User: The target is an AsnC family protein from Pseudomonadota.

Target sequence: MQTIFVQFKCRPGAAYRVADRLVEEIEEISEVYSTSGHYDLIAKFYLDPERDIGHFVTERLQVLDGVSDTFTTVAFKAFGRG

Starting minibinder: SGWTIVGSNYLRNEEIGSELFIFELEDEDGDIYQAVVHIDPDDEIEISSLSNDDTEIPPPPEVEDLILDYIEAFR

The predicted pose of the binder on its target:
Amino acid sequence: MQTIFVQFKCRPGAAYRVADRLVEEIEEISEVYSTSGHYDLIAKFYLDPERDIGHFVTERLQVLDGVSDTFTTVAFKAFGRG
Amino acid sequence: SGWTIVGSNYLRNEEIGSELFIFELEDEDGDIYQAVVHIDPDDEIEISSLSNDDTEIPPPPEVEDLILDYIEAFR
């Protein structure tokens, strides 16, 4: 599995509904958090390692009503504590 | 030593107990990157690439050390 984090900018008033839609409709989701600042939500997703991240984000996430922008960060495993 | 944490945001999943940090890091040239760090309830730590609008790089070892030191002091 590969892990990605996607931050969502939502239209005013839409963040709660977008979070509900993510949890209800996106099977790959692990967690979603409400954030402050430029973005409104951050979500963690597990994808099969051969899956195209760009297609997932554009075809499944960016199409959700209320999403105005996304920012994707790919996870690495780091062992600082053993 | 050319990297500095210039911002952090902490989030906790109250249902499962995982934690998430969103860091802003500045390199010696003044460029700002974001890194996301997830800590599951069993203390497995995942550190993301450093990303901004133009660039994505693997986390340098000194950035990993800065992040881990920050988290240890936070707890």

Model: All structures and binding changes discussed here are computed predictions, not experimental observations.

User: What does I47V do to the starting binder?

Model: Predicted binding is essentially unchanged. Either residue, in binder strand 4, forms a backbone hydrogen bond with target F76, while packing shifts from target A78 to F79. The retained backbone pairing may explain the tolerance. The starting design remains the template, the best design so far, on which each trial builds.

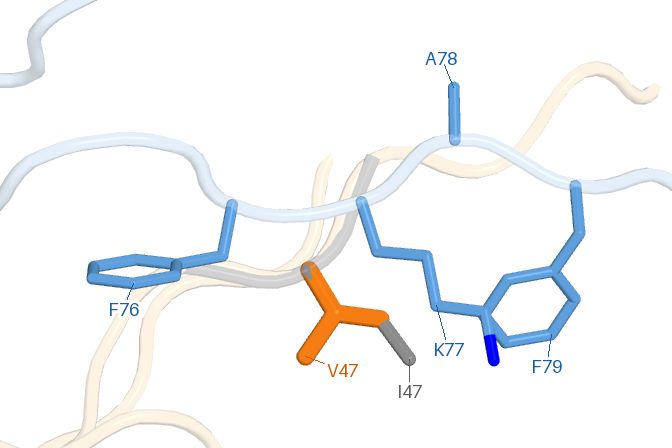
I47V near target F76, A78 and F79, with the old side chain gray, the new one orange and target residues blue. Throughout, dashed lines are the polar contacts of just the one model drawn; only those that persist from model to model count as bonds in the text.

User: What about N13H/V36L?

Model: Predicted binding is improved, and this becomes the template. In strand 3, the longer L36 keeps touching target F5 and I42 and also reaches Q7. In strand 1, H13 stays against target Y33 and trades a hydrogen bond to E31 for packing. Elsewhere, binder S48 gains contact with target F5, while binder S49 loses some of its contacts. Fuller packing may help, but neither mutation can be credited alone.

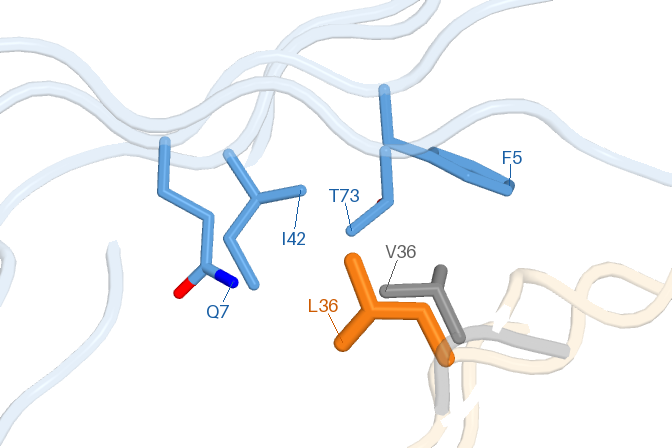
V36L beside target F5, Q7 and I42.

User: How does S48G fare?

Model: It is predicted to weaken binding greatly. Glycine removes the strand 4 side chain resting on target F5, and the backbone hydrogen bond between binder I45 and target A78 is among the other losses. Added flexibility may loosen this strand in the current template.

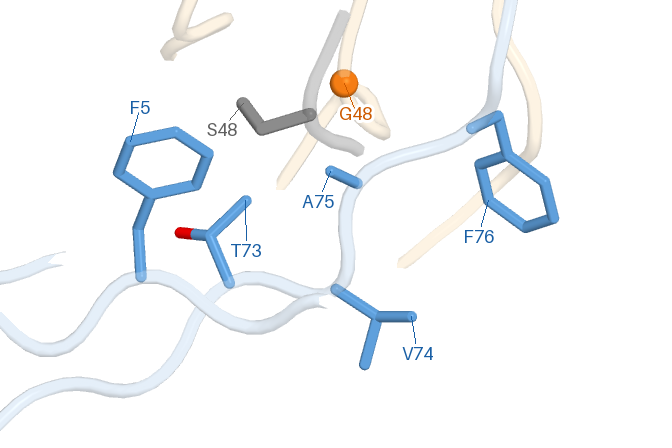
S48G near target F5, V74 and F76.

User: And H38V?

Model: The calculation favors it, so V38 joins the template. Histidine in strand 3 hydrogen-bonds to target E31 and K44; valine gives up those bonds but still sits against F5 and K44. A compact, strand-favoring side chain plausibly fits this spot better than a polar ring.

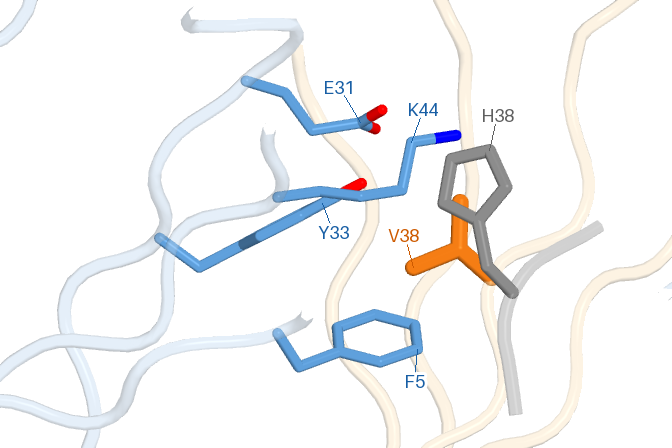
H38V among target F5, E31 and K44.

User: What happens with L20W/V38W/E56H?

Model: Predicted binding is sharply reduced, and no reliable bound arrangement emerges. In the template, L20 lies against target Y33 and I42, V38 meets target F5 and K44, and E56 only grazes the target. The tryptophans may overcrowd the sheet's binding face, though there are no new contacts to confirm this.

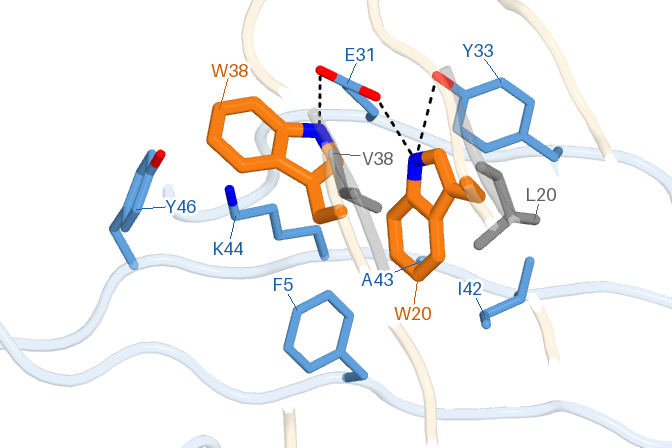
L20W/V38W with target F5, Y33, I42 and K44.

User: And V38R/I47R/E56L?

Model: This is strongly disfavored by the calculation, which cannot place the binder with confidence. Long, charged arginines replace hydrophobic residues that meet target F5, K44 and A78. R38 might be repelled by target K44, but the mutations' effects cannot be separated.

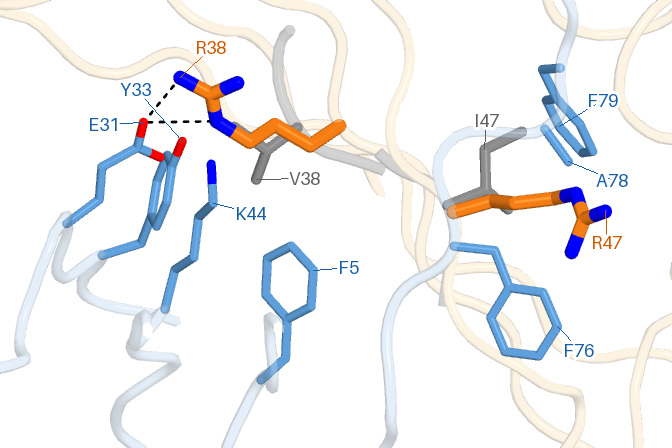
V38R/I47R with target F5, K44, F76 and A78.

User: What does I22V/V38L do?

Model: Predicted binding is greatly reduced. In strand 2, the shorter V22 nearly loses target I42. L38 keeps target F5 and K44 and extends to E31 and Y33, while binder S18 loses its hydrogen bond to Y33. A gap at one position, crowding at the other, or both could be responsible.

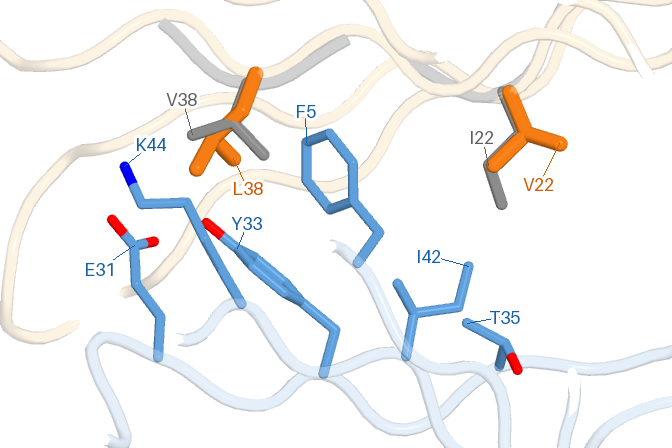
I22V/V38L near target E31, Y33, I42 and K44.

User: How about S18A?

Model: This mutation is predicted to weaken binding substantially. The serine hydroxyl in strand 2 hydrogen-bonds to target E31 and Y33, which alanine cannot do. Binder D40 also ends up near the like-charged target E31. The hydroxyl appears to be an important polar anchor.

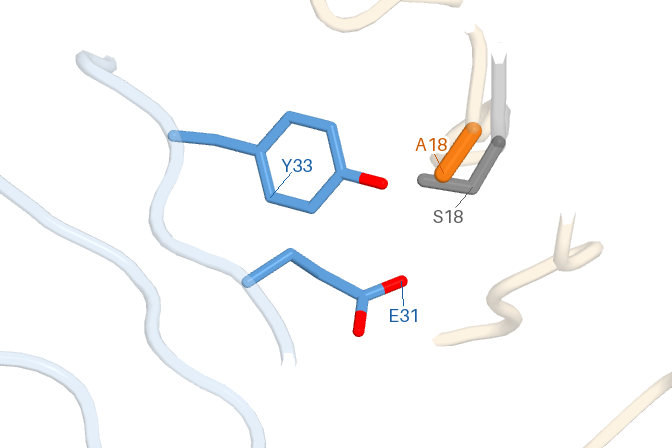
S18A beside target E31 and Y33.

User: What comes of S8A/D29N?

Model: Predicted binding is about the same, so the template stays. Neither position 8 in strand 1 nor position 29 in a loop has a lasting target contact, before or after, which probably explains the indifference.

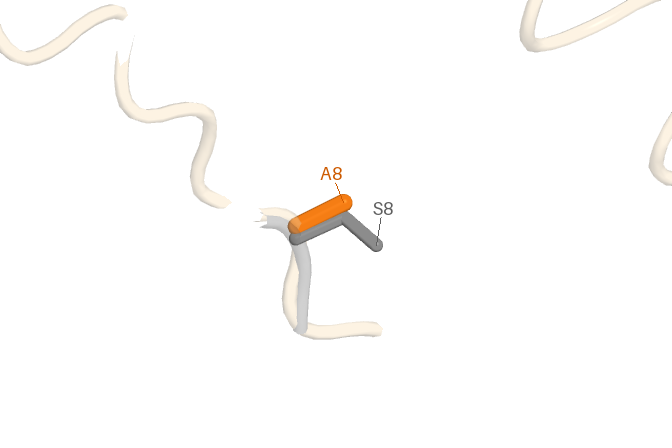
S8A, with no target residue close enough to draw.

User: And S49N/E56K/L68A?

Model: The calculation strongly disfavors it. Loop residue N49 keeps the backbone bond to target V74 and adds contact with F76, while K56 reaches target F71 and the T72 backbone. Helix position 68 only skims the target either way. However, binder S18 loses its bond to target Y33, and binder P58 leaves target F76. These losses may outweigh the gains, though the responsible mutation is unclear.

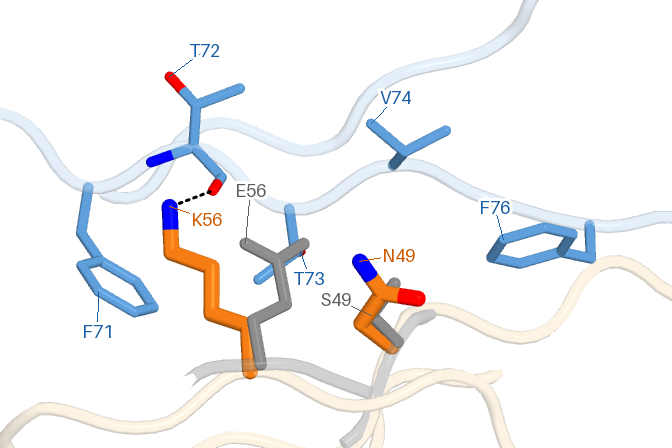
S49N/E56K along target F71, T72, V74 and F76.

User: What about S51A/E56Q/L66A?

Model: It is predicted to strengthen binding, and all three mutations enter the template. Where E56 in strand 6 hardly reaches the target, Q56 hydrogen-bonds to the target T72 backbone and rests against T73. Position 51 touches target F71 as either serine or alanine, and position 66 stays off the interface. Glutamine's amide can donate a hydrogen bond, unlike glutamate, making it a plausible contributor, but no trial isolates it.

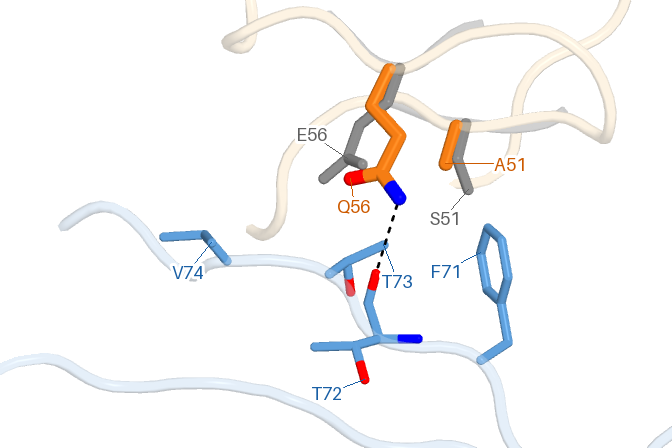
S51A/E56Q beside target F71, T72 and T73.

User: What does S48G do on this template?

Model: Here predicted binding is roughly unchanged, and S48 is kept. Glycine again gives up packing against target F5, but binder S49 gains a hydrogen bond to the target V74 backbone, and binder I45 keeps its pairing with target A78. The earlier penalty therefore seems to depend on the surrounding sequence.

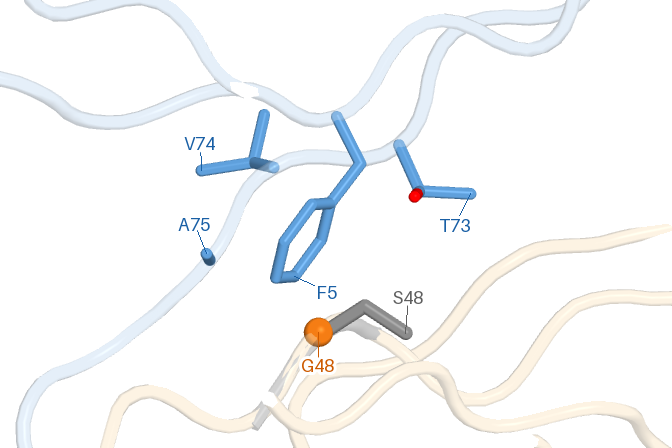
S48G near target F5, V74 and A75.

User: How does H13V/L36M/E44D turn out?

Model: Predicted binding is severely reduced, leaving no dependable model of the complex. In the template, H13 touches target Y33, L36 fits against target F5, Q7 and I42, and E44 forms a salt bridge with target K77. Reshaping the packing residues or shortening the acid could each disturb the fit.

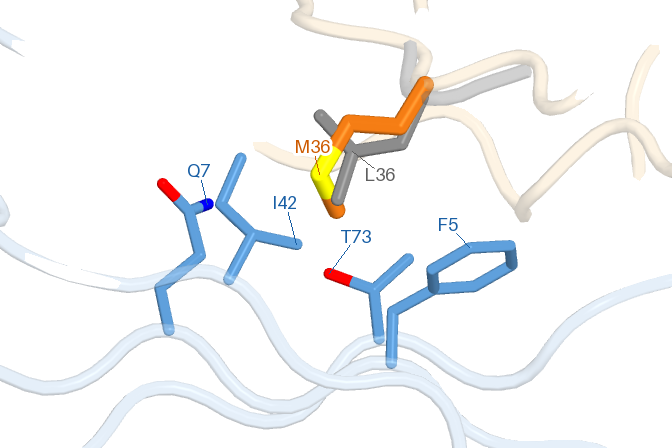
L36M with target F5, Q7 and I42.

User: And I16T?

Model: It leaves predicted binding effectively unchanged and is not carried forward. This loop position loses contact with target E31, which binder H13 picks up, while binder L20 slips off target I42. The isoleucine contact appears dispensable.

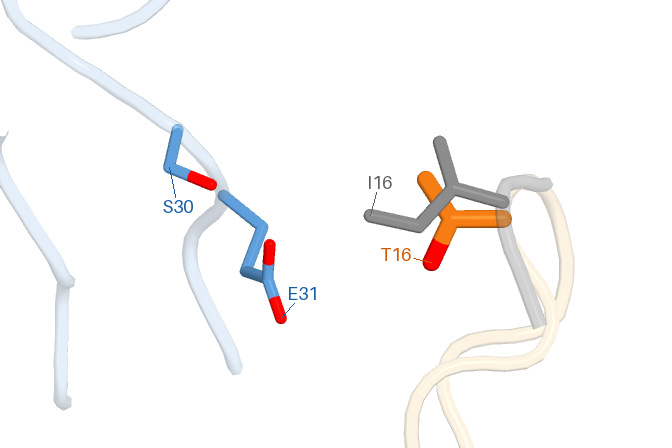
I16T near target S30 and E31.

User: What happens with H13D/S18E?

Model: The pair is predicted to weaken binding markedly. D13 still touches target Y33, but both new carboxylates lie close to target E31, and the S18 hydrogen bonds disappear. Charge repulsion probably compounds the loss of the hydroxyl.

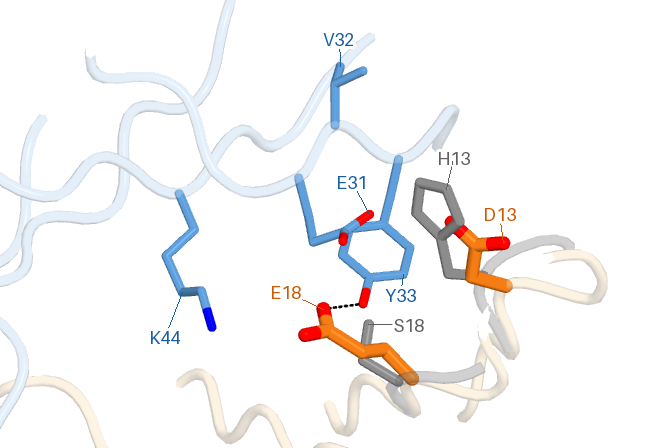
H13D/S18E around target E31 and Y33.

User: What about H13N/I16T?

Model: The calculation shows no clear preference, so the template stands. N13 stays against target Y33, and both N13 and T16 hydrogen-bond to target E31. Such bonds may gain little over bonds to water. Since restoring asparagine is tolerated here, V36L may have mattered more than N13H in their shared trial.

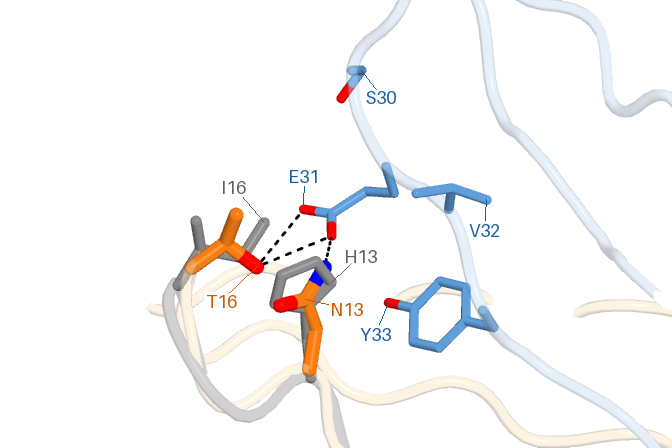
H13N/I16T near target S30, E31 and Y33.

User: How does L11A fare?

Model: Predicted binding is reduced. Leucine in strand 1 lies against the ring of target Y33, which alanine scarcely reaches. Losing that hydrophobic cover is the likely cost.

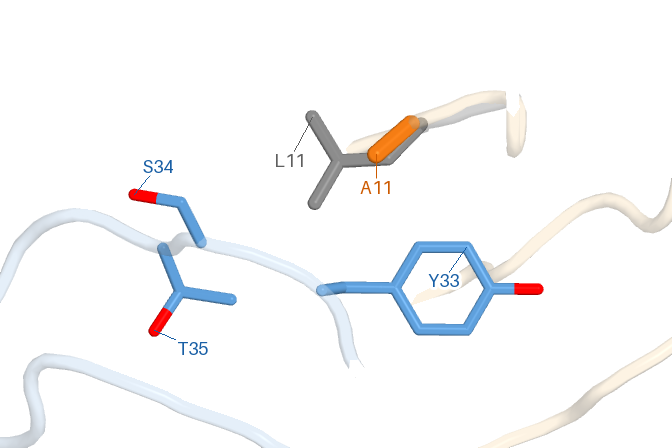
L11A beside target Y33, S34 and T35.

User: And I45V?

Model: Predicted binding is practically unchanged, and I45 stays. Both residues pair with the target A78 backbone from strand 4 and nestle against that alanine, so isoleucine's extra carbon seems unnecessary.

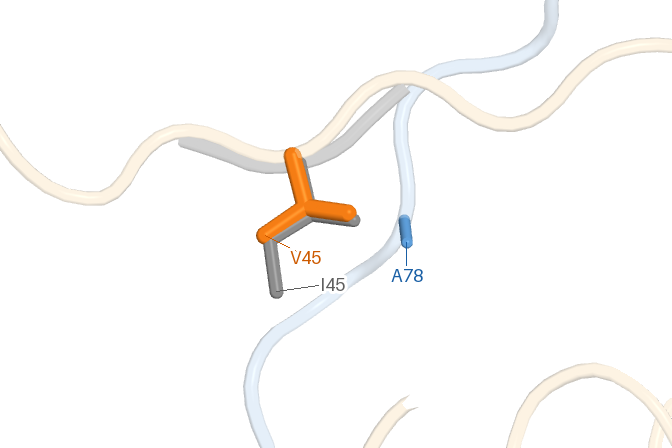
I45V next to target A78.

User: What does L36Q do?

Model: It is heavily disfavored by the calculation, with no trustworthy placement of the binder. Leucine contacts target F5, Q7 and I42, a largely hydrophobic patch. Burying a polar amide there would probably cost more than any hydrogen bond to Q7 could repay.

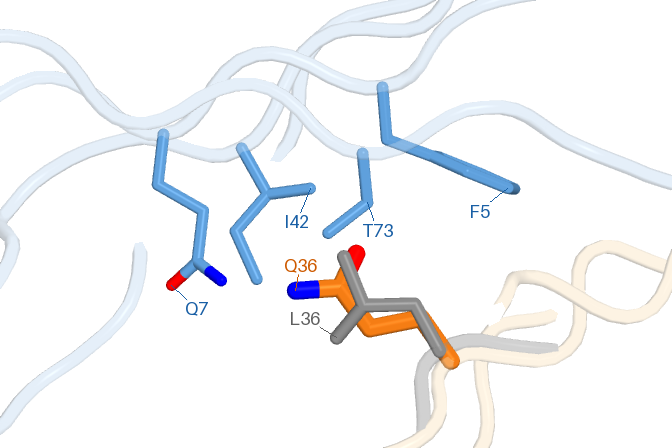
L36Q laid onto the template's pose, near target F5, Q7 and I42.

User: Which design is best overall?

Model: The template carrying N13H/V36L/H38V/S51A/E56Q/L66A, whose predicted binding is greatly improved over the start and whose interface is modelled with confidence.

Final sequence: SGWTIVGSNYLRHEEIGSELFIFELEDEDGDIYQALVVIDPDDEIEISSLANDDTQIPPPPEVEDAILDYIEAFR

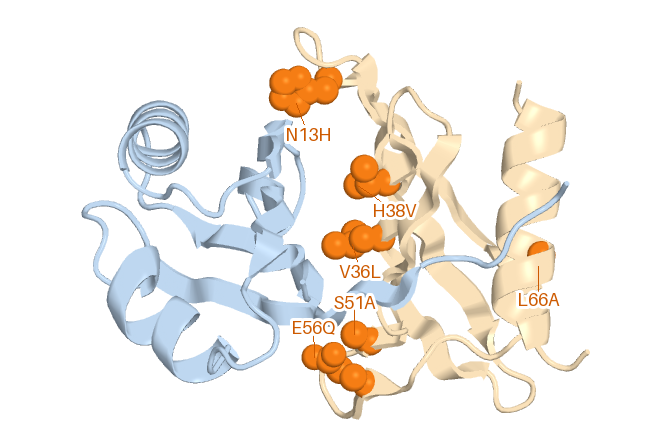
The final complex, with the target pale blue, the binder pale orange and side chains that differ from the start as orange spheres.

User: What does this target want from a binder?

Model: The predictions favor a sheet with well-sized hydrophobic side chains over target F5, Y33 and I42: leucine at binder positions 11, 20 and 36, isoleucine at 22 and compact valine at 38. Beside them, they favor a small hydroxyl at 18 bonding to target E31 and Y33. Single mutations support the choices at 11, 18, 36 and 38 most directly.

The modelled interface also pairs the backbones of binder I45, I47 and S49 with target A78, F76 and V74, and valine is tolerated at 45 or 47. Binder E44 and E46 provide acids for target K77, with E46 also reaching target K44, while neutral binder Q56 meets the target T72 backbone.

The predictions argue against a polar residue at binder position 36, trimming 11 or 18 to alanine, and placing acids near target E31. Larger residues at 38 look risky, although the evidence comes mostly from combined mutations, and glycine at 48 is tolerated in one template but costly in another.